The target was a two-component system response regulator from Aurantimonadaceae.

Target sequence: MEKKHIIVVEDDALQREVISEYLSRSGFDVSQAPDGAAFRELVRQRAVDLAIVDLQLPDADGFDLIRLLRDTQRCGIIVLTANDDPTDRVVGLEVGADDFVVKPHPPRELLARVRSVLRRIPDTETIATPRLAAEPPIMDFGGWTLDVMVRGLRGPAAEQIDLTVSEFALLKELLAHPGEVMERDQLMRNVFHRPWSYEDRSLDVLVARLRRKLEPAAGSMRIGSVRGTGYVLSGSTLQ

Starting minibinder sequence: PDIYEELKRALKKVGNSEKYKKYIKWFIEQLEKSRNDSDNYEEAQEDFRLFIRVILRNYDRHEKENKELQQ

In silico complex, binder last:
């Protein structure tokens, strides 16, 4: 079995080495980048399953590295953010990160986030196995088609829409229960693998991102808000 | 082996470097927080032994490089 490949970009050598050692001992193949230039070279050389990106780097804006990954890779992305800037958490998620970790952090917290994000990625070996009724490879609703194998969404006019790891996981969860109101805590536990709290805007940002991806193709599938409760997937039945 | 004795020895070794002292002191704080959570205390101790090893390896490498530059 091939180990999942993780890149860590962090300019503080001690923090980078601690993260790398912990993840390596936890069964991952870890590449280290001390800056944006080294990171860009590593991404050119190897496929990436997950990237851990510090937003504050000496030679690059961490948001630019997230955009690079979204343009060139289909990996999970976790942002490392400073404790004193909650705006960076929201912006990091808005530009396409799948989750965040606030520094300083216990290493087990980062490992839990890594495992959570990697669980959102379909296992190609499982998909190739001709056995499971647990998840259909194609999910249809309102003229939209979700292809689980490629994490791809196709609209009614054959539009191709790429989904991040987290957008895919959220949409798949909603498609499993169309028309049912899904509580925020349920969605957080099923998508992010942690309980919901008022201070954690991850779900709300993710819903907003997914809504924007659905809007251009007309409104046959919509994510509605139910105040005080959660979200619901609704739309007209096209037959 | 007593984790606090390991931490004290590490602090003495890096005693002139505020960067390394800051990291070790932060880990001591995390270990104290986990002491009241018996479900996680043993795991926390193993994590911190790993971190001390990484910190000291990084410190030793840095000190070797400094001696080479001064020659």
């Amino acid at each position: 079995m091939e180990k999942k490949h993780i890149i860590v970009v962090e300019d503080d050598a001690l923090q980078r080495e601690v993260i790398s050692e912990y993840l390596s001992r936890s069964g991952f193949d870890v590449s280290q980048a001390p800056d944006g230039a080294a990171f860009r070279e590593l991404v050119r050389q190897r496929a990436v399953d997950l990237a851990i990106v510090d937003l504050q780097l000496p030679d690059a804006d961490g948001f630019d590295l997230i955009r690079l990954l979204r343009d060139t890779q289909r990996c999970g992305i976790i942002v490392l953010t400073a404790n004193d800037d909650p705006t960076d958490r929201v912006v990091g998620l808005e530009v396409g990160a799948d989750d965040f970790v606030v520094k300083p952090h216990p290493p087990r917290e980062l490992l839990a986030r890594v495992r959570s994000v990697l669980r959102r990625i379909p296992d190609t070996e499982t998909i190739a196995t001709p056995r499971l009724a647990a998840e259909p490879p194609i999910m249809d609703f309102g003229g939209w088609t979700l292809d689980v194998m490629v994490r791809g969404l196709r609209g009614p006019a054959a539009e191709q829409i790429d989904l991040t790891v987290s957008e895919f996981a959220l949409l798949k969860e909603l498609l499993a229960h169309p028309g049912e109101v899904m509580e925020r805590d349920q969605l957080m536990r099923n998508v992010f693998h942690r309980p919901w709290s008022y201070e954690d805007r991850s779900l709300d940002v993710l819903v907003a991102r997914l809504r924007r991806k659905l809007e251009p193709a007309a409104g046959s599938m919509r994510i509605g808000s139910v105040r005080g409760t959660g979200y619901v997937l609704s739309g007209s039945t096209l037959q | 082996p007593d984790i606090y004795e390991e931490l004290k020895r590490a602090l003495k070794k890096v005693g002139n470097s505020e960067k390394y002292k800051k990291y070790i002191k932060w880990f001591i704080e995390q270990l104290e927080k986990s002491r009241n959570d018996s479900d996680n205390y043993e795991e926390a101790q193993e994590d911190f032994r790993l971190f001390i090893r990484v910190i000291l390896r990084n410190y030793d490498r840095h000190e070797k490089e400094n001696k080479e530059l001064q020659q």

Every structure and binding outcome here was computed, not measured by experiment.

## Mutant 1: L50F, V54I, I55L

The mutant carrying L50F, V54I and I55L was predicted to be strongly affinity-enhancing relative to the start, and it became the incumbent, the design to beat. These positions on binder helix 3 all kept their target partners: residue 50 lay against E21, Y22 and R25, residue 54 against E17, V18 and E21, and residue 55 against L14. The larger side chains at 50 and 54 probably covered this helical surface more fully, though this mutant alone could not apportion the credit.

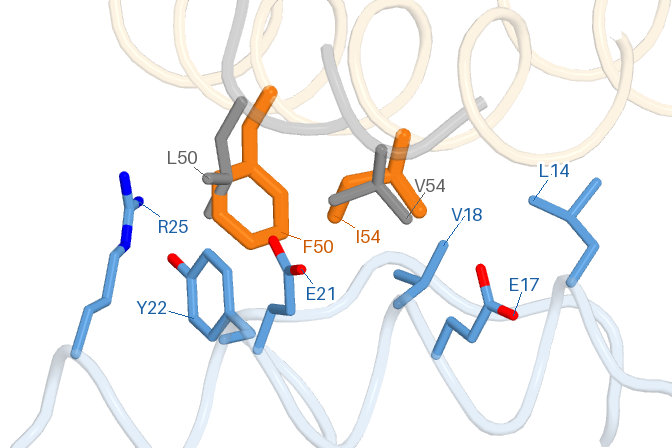
L50F and V54I beside target L14, E17, V18, E21, Y22 and R25, with old side chains gray, new ones orange and target residues blue. The close-ups each come from a single predicted structure, whose polar contacts are dashed; some don't hold up in repeat predictions, and the text doesn't count them.

## Mutant 2: W26M, R57H, R61N

With W26M, R57H and R61N, the modelled association was far weaker than the incumbent's. On binder helix 2, W26 had spanned the target's P104, H105 and P106 loop, whereas methionine reached only P104. On helix 3, R57 and R61 had formed salt bridges to target E21 and E17, respectively, and their shorter replacements found no lasting partner. Lost packing, lost charge pairing or both could have been responsible.

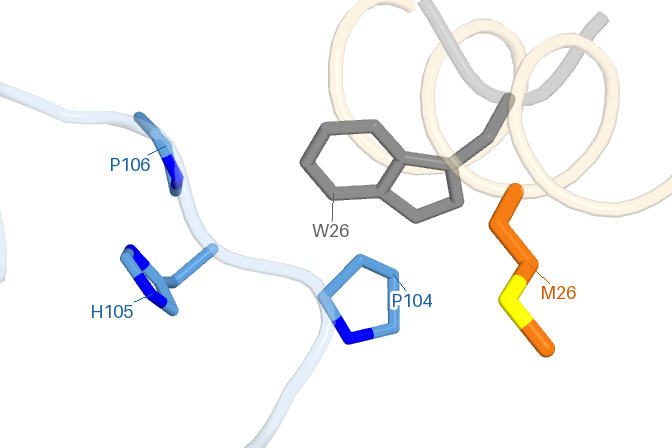
W26M beside target P104, H105 and P106.

## Mutant 3: K25I

Given K25I, the binder was expected to bind much as before, and the incumbent stayed. Neither lysine nor isoleucine at this helix 2 position engaged the target steadily, which probably explained the tolerance.

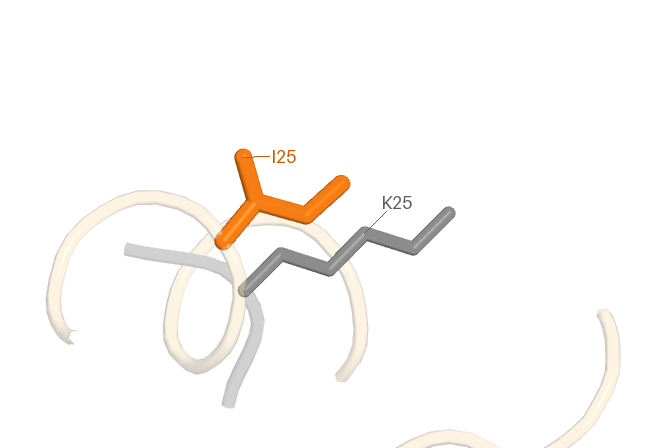
K25I, with no target residue near enough to draw.

## Mutant 4: W26L, F50M, R57H

The computed effect of W26L, F50M and R57H was highly unfavorable for binding. Binder L26 still touched the target's P104 to P106 loop, but M50 gave up target E21 while keeping Y22 and R25, and H57 lost the salt bridge to E21.

Elsewhere, binder K22, F27 and Q30 picked up target P104, P107 and P106, respectively. Meanwhile, binder Y23 lost its hydrogen bond to target D12, and binder D47 and L55 no longer rested on target R108 and L14. Such scattered changes suggested that the binder had shifted into a poorer fit.

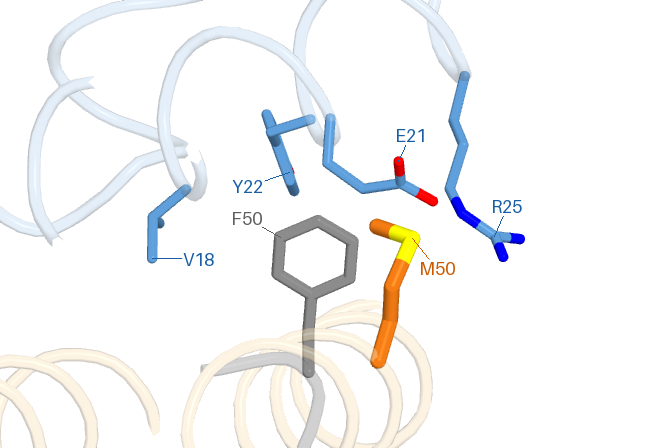
F50M beside target V18, E21, Y22 and R25.

## Mutant 5: W26L

With W26L alone, the predicted interaction suffered. Leucine retained target P104 and H105 but missed P106. Binder F27 gained target P106 and P107, and binder Q30 also reached P106, while binder D47 lost its packing against target R108. The neighbors apparently could not substitute for a broad indole, a surface well suited to proline rings. The penalty was smaller than in mutant 4, implying that F50M, R57H or both had added to it there.

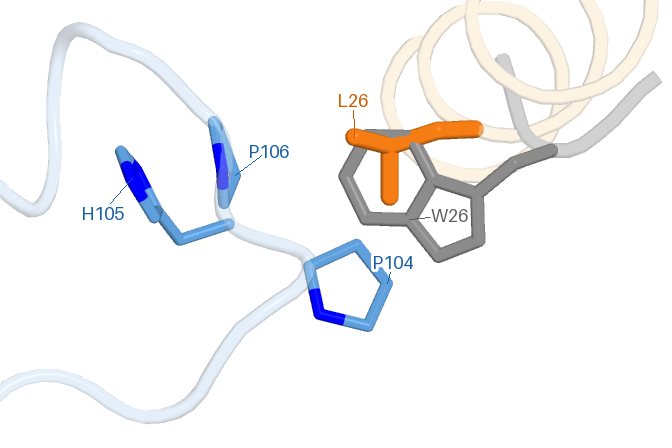
W26L beside target P104, H105 and P106.

## Mutant 6: S34N

When S34N went into the binder, predicted affinity rose, and this mutant became the incumbent. Neither serine nor asparagine at this helix 2 site had a persistent target partner, so the contacts did not explain the gain.

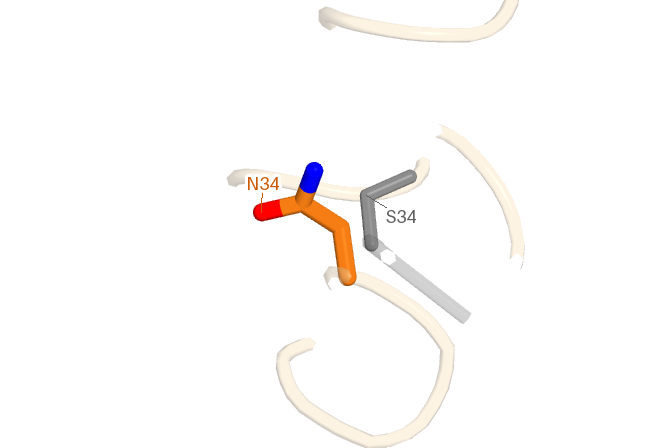
S34N, with no target residue within drawing distance.

## Mutant 7: Y23N, L55M, R61K

The combination of Y23N, L55M and R61K was modelled as affinity-lowering. Y23, on binder helix 2, had hydrogen-bonded to target D12 while its ring leaned on L14 and Q15; asparagine offered only a hydrogen bond to Q15. Binder M55 still met target L14, but K61 did not maintain the salt bridge to target E17, despite its conserved charge. The missing ring and bridge were plausible causes, though neither was isolated.

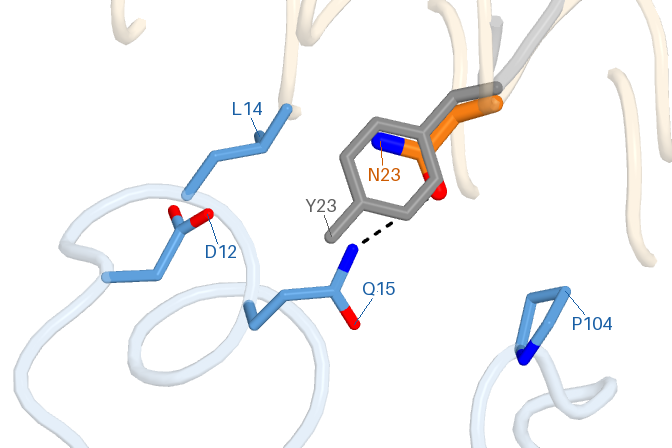
Y23N beside target D12, L14, Q15 and P104.

## Mutant 8: Y23W

In the Y23W mutant, computed binding was weaker than in the incumbent. Tryptophan preserved the packing against target L14 and Q15 and even added P104, but the hydrogen bond to D12 disappeared. Together with mutant 7, this suggested that the site valued tyrosine's particular pairing of a ring with a hydroxyl placed to reach the carboxylate.

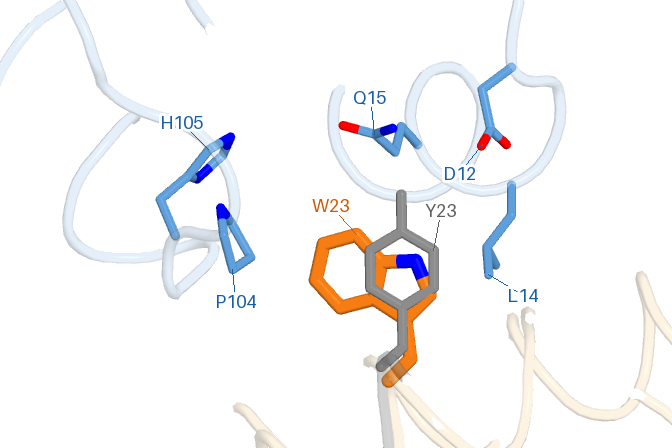
Y23W beside target D12, L14, Q15, P104 and H105.

## Mutant 9: K19Y, R53K, I54R

Given K19Y, R53K and I54R, the binder was expected to bind worse. On helix 2, residue 19 traded its salt bridge with target D12 for a hydrogen bond to it and packing against D12 and L14. On helix 3, residue 53 lost the bridge it made to target E21 in the incumbent's model.

Binder R54 formed its own bridge to target E21 and kept V18, which binder F50 now also touched, but it left target E17 and brought positive charge near R25. That repulsion may have contributed, alongside the lost bridges.

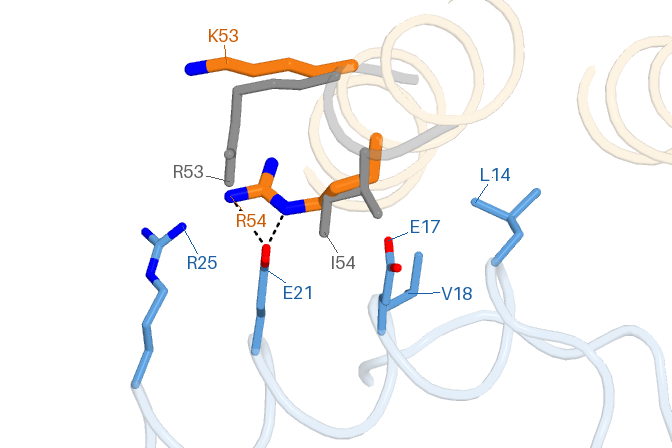
I54R and R53K beside target L14, E17, V18, E21 and R25.

## Mutant 10: F27M

The predicted effect of F27M was favorable for binding, and the substitution joined the incumbent. Residue 27, on helix 2, made no stable target contact before or after, but binder F51 on helix 3 now reached target P107. The flexible methionine may have acted indirectly, letting the helices settle differently.

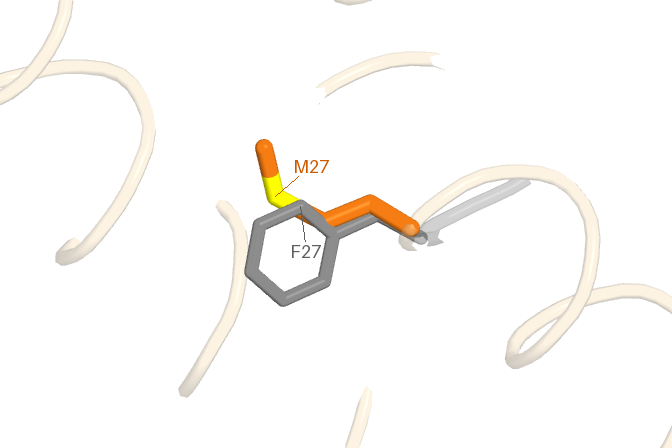
F27M, with no target residue close enough to show.

## Mutant 11: Q30M

With Q30M, the modelled interaction was essentially unaffected, and the substitution was not kept. Neither side chain at this helix 2 position held on to the target. Binder F51 lost target P107 without evident cost, which cast doubt on that contact as the explanation for mutant 10.

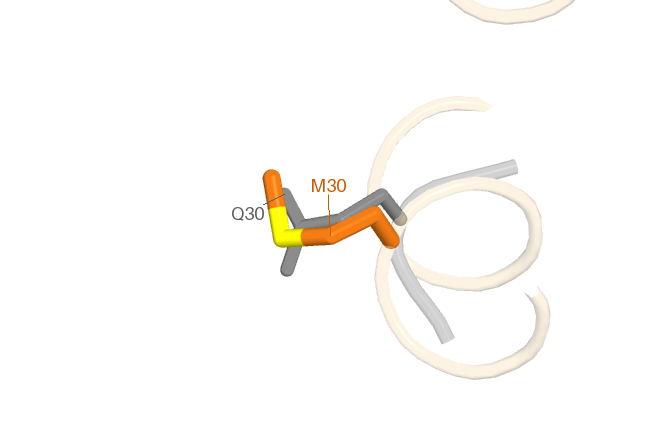
Q30M, with no target residue near enough to draw.

## Mutant 12: F50L

When F50L restored the starting leucine, predicted affinity fell. Both side chains lay against target E21, Y22 and R25, and binder D47 even gained packing against Y22, so the identity of the partners did not explain the drop. Phenylalanine's flat ring probably fitted better against the tyrosine and the aliphatic stems of its charged neighbors. This reversal supported a share for L50F in the first mutant's gain.

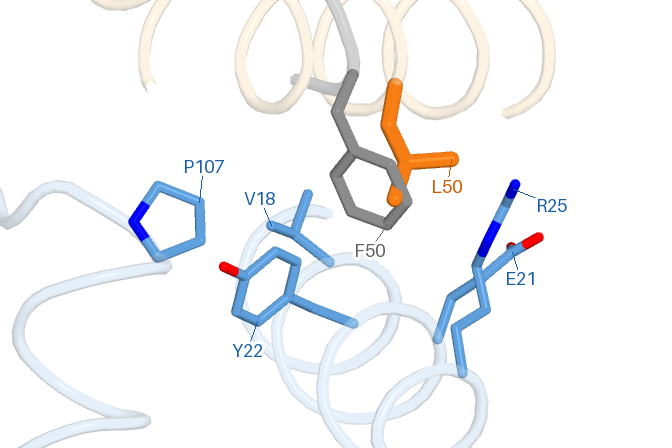
F50L beside target V18, E21, Y22, R25 and P107.

## Mutant 13: K19L, F50L, I54A

The mutant with K19L, F50L and I54A was predicted to be severely affinity-lowering. It could not be placed reliably on the target, so its new contacts were unknown. The substitutions removed the charge that had paired with target D12, the ring beside Y22 and much of the bulk over V18, losses that may have compounded one another.

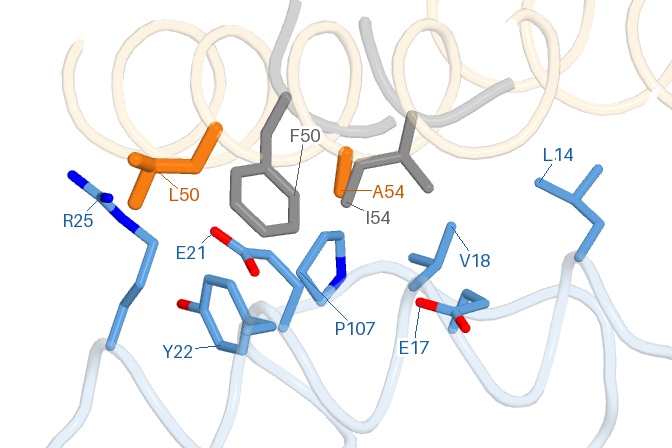
I54A and F50L with target L14, E17, V18, E21, Y22, R25 and P107.

## Mutant 14: W26T, R53Q, N58Y

With W26T, R53Q and N58Y, the computed association was much weaker than the incumbent's. Binder T26 kept only P104 of the target loop, while binder Q30 gained target P106 and binder F51 lost target P107. R53Q removed a positive charge near target R25 but supplied no new contact. On helix 3, N58 had touched target L14 and hydrogen-bonded to E17; tyrosine lay against A13 and L14 without that bond. Any relief from repulsion was apparently outweighed by the other changes.

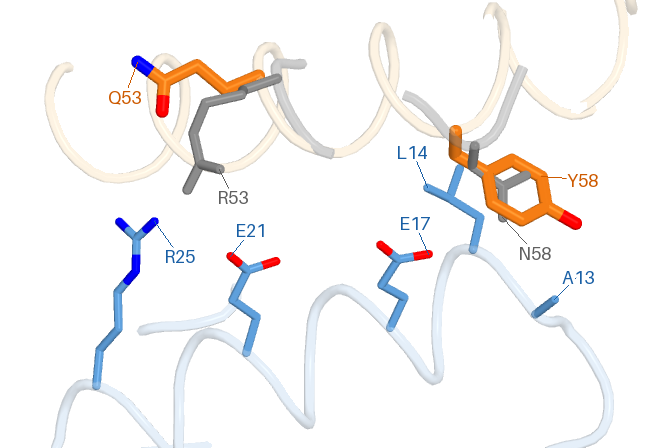
N58Y and R53Q beside target A13, L14, E17, E21 and R25.

## Mutant 15: I52L

Given I52L, the binder was expected to bind about as well, so the incumbent stood. This helix 3 residue had no regular target partner in either form, and added packing between binder Y23 and target Q15 brought no clear benefit.

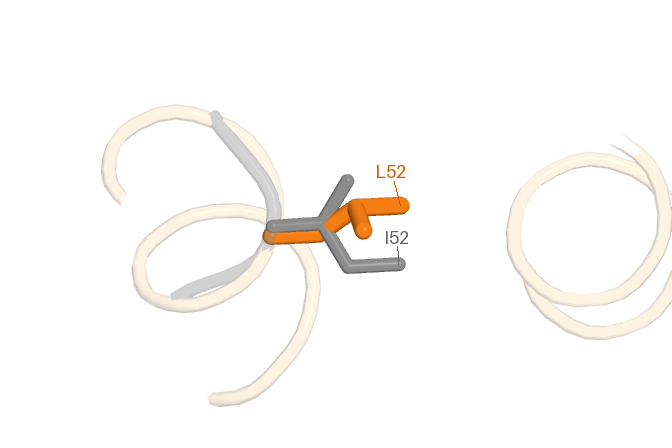
I52L, with no target residue within drawing distance.

## Mutant 16: E6A

The computed effect of E6A was neutral for binding, and it was not carried forward. Neither residue at this helix 1 site engaged the target consistently. Binder F51 again lost target P107 with no apparent penalty.

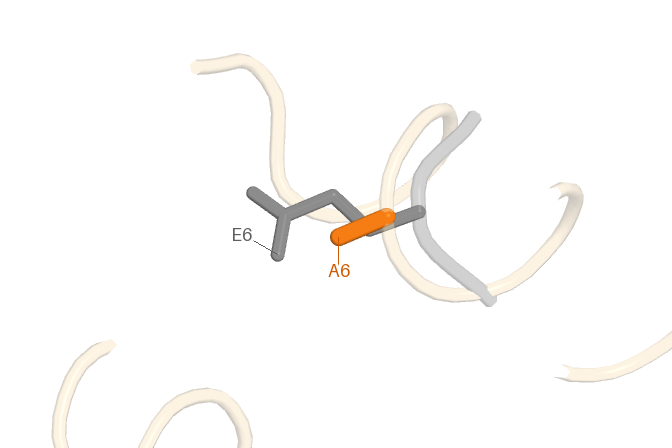
E6A, with no target residue close enough to show.

## Mutant 17: Q45D

With Q45D, the predicted interaction was about the same, and the incumbent remained. Neither glutamine nor aspartate at this helix 3 position made a sustained target contact, so the added charge presumably had little to act on.

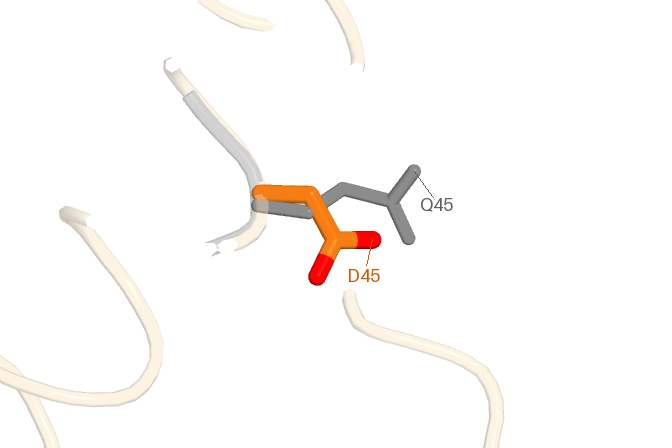
Q45D, with no target residue near enough to draw.

## The resulting design

The best design was mutant 10, which carried F27M, S34N, L50F, V54I and I55L. It was predicted to bind far better than the start, with a confidently modelled interface.

Final sequence: PDIYEELKRALKKVGNSEKYKKYIKWMIEQLEKNRNDSDNYEEAQEDFRFFIRILLRNYDRHEKENKELQQ

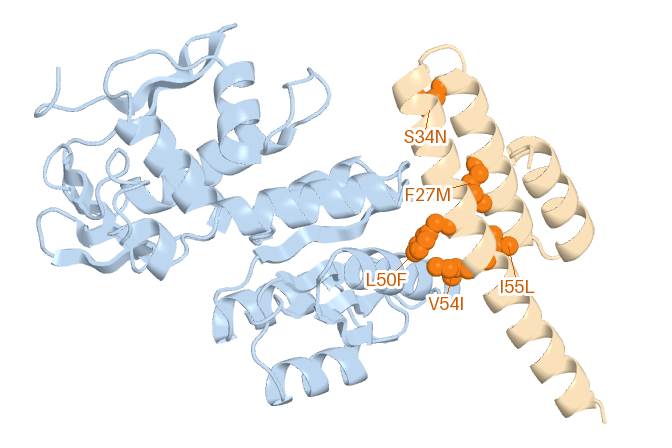
The final complex, with the target pale blue, the binder pale orange and side chains differing from the start as orange spheres.

## What the predictions favored

The predictions favored aromatic side chains at key binder positions: tryptophan at 26 across the target's P104 to P106 loop, tyrosine at 23 on target L14 and D12, and phenylalanine at 50 against target E21, Y22 and R25. Each was supported by a single substitution. Binder Y20, F51, I54 and L55 completed a hydrophobic cover over target L14 and V18, although none was tested alone. Binder M27 and N34 were also preferred, for reasons the contacts left unclear.

Around that core, the favored design complemented the target's charges. Binder K19 paired with target D12, binder R57 and R61 with the acidic patch of target E17 and E21, and binder E46 and D47 with target R108, while binder N58 hydrogen-bonded to target E17. This evidence was less direct, since these residues were changed only in combination or not at all.

The predictions argued against leucine at binder positions 26 or 50 and tryptophan at 23. More tentatively, they disfavored other smaller side chains at those sites, a charged or tiny residue at 54, and shortening the arginines at 57 and 61.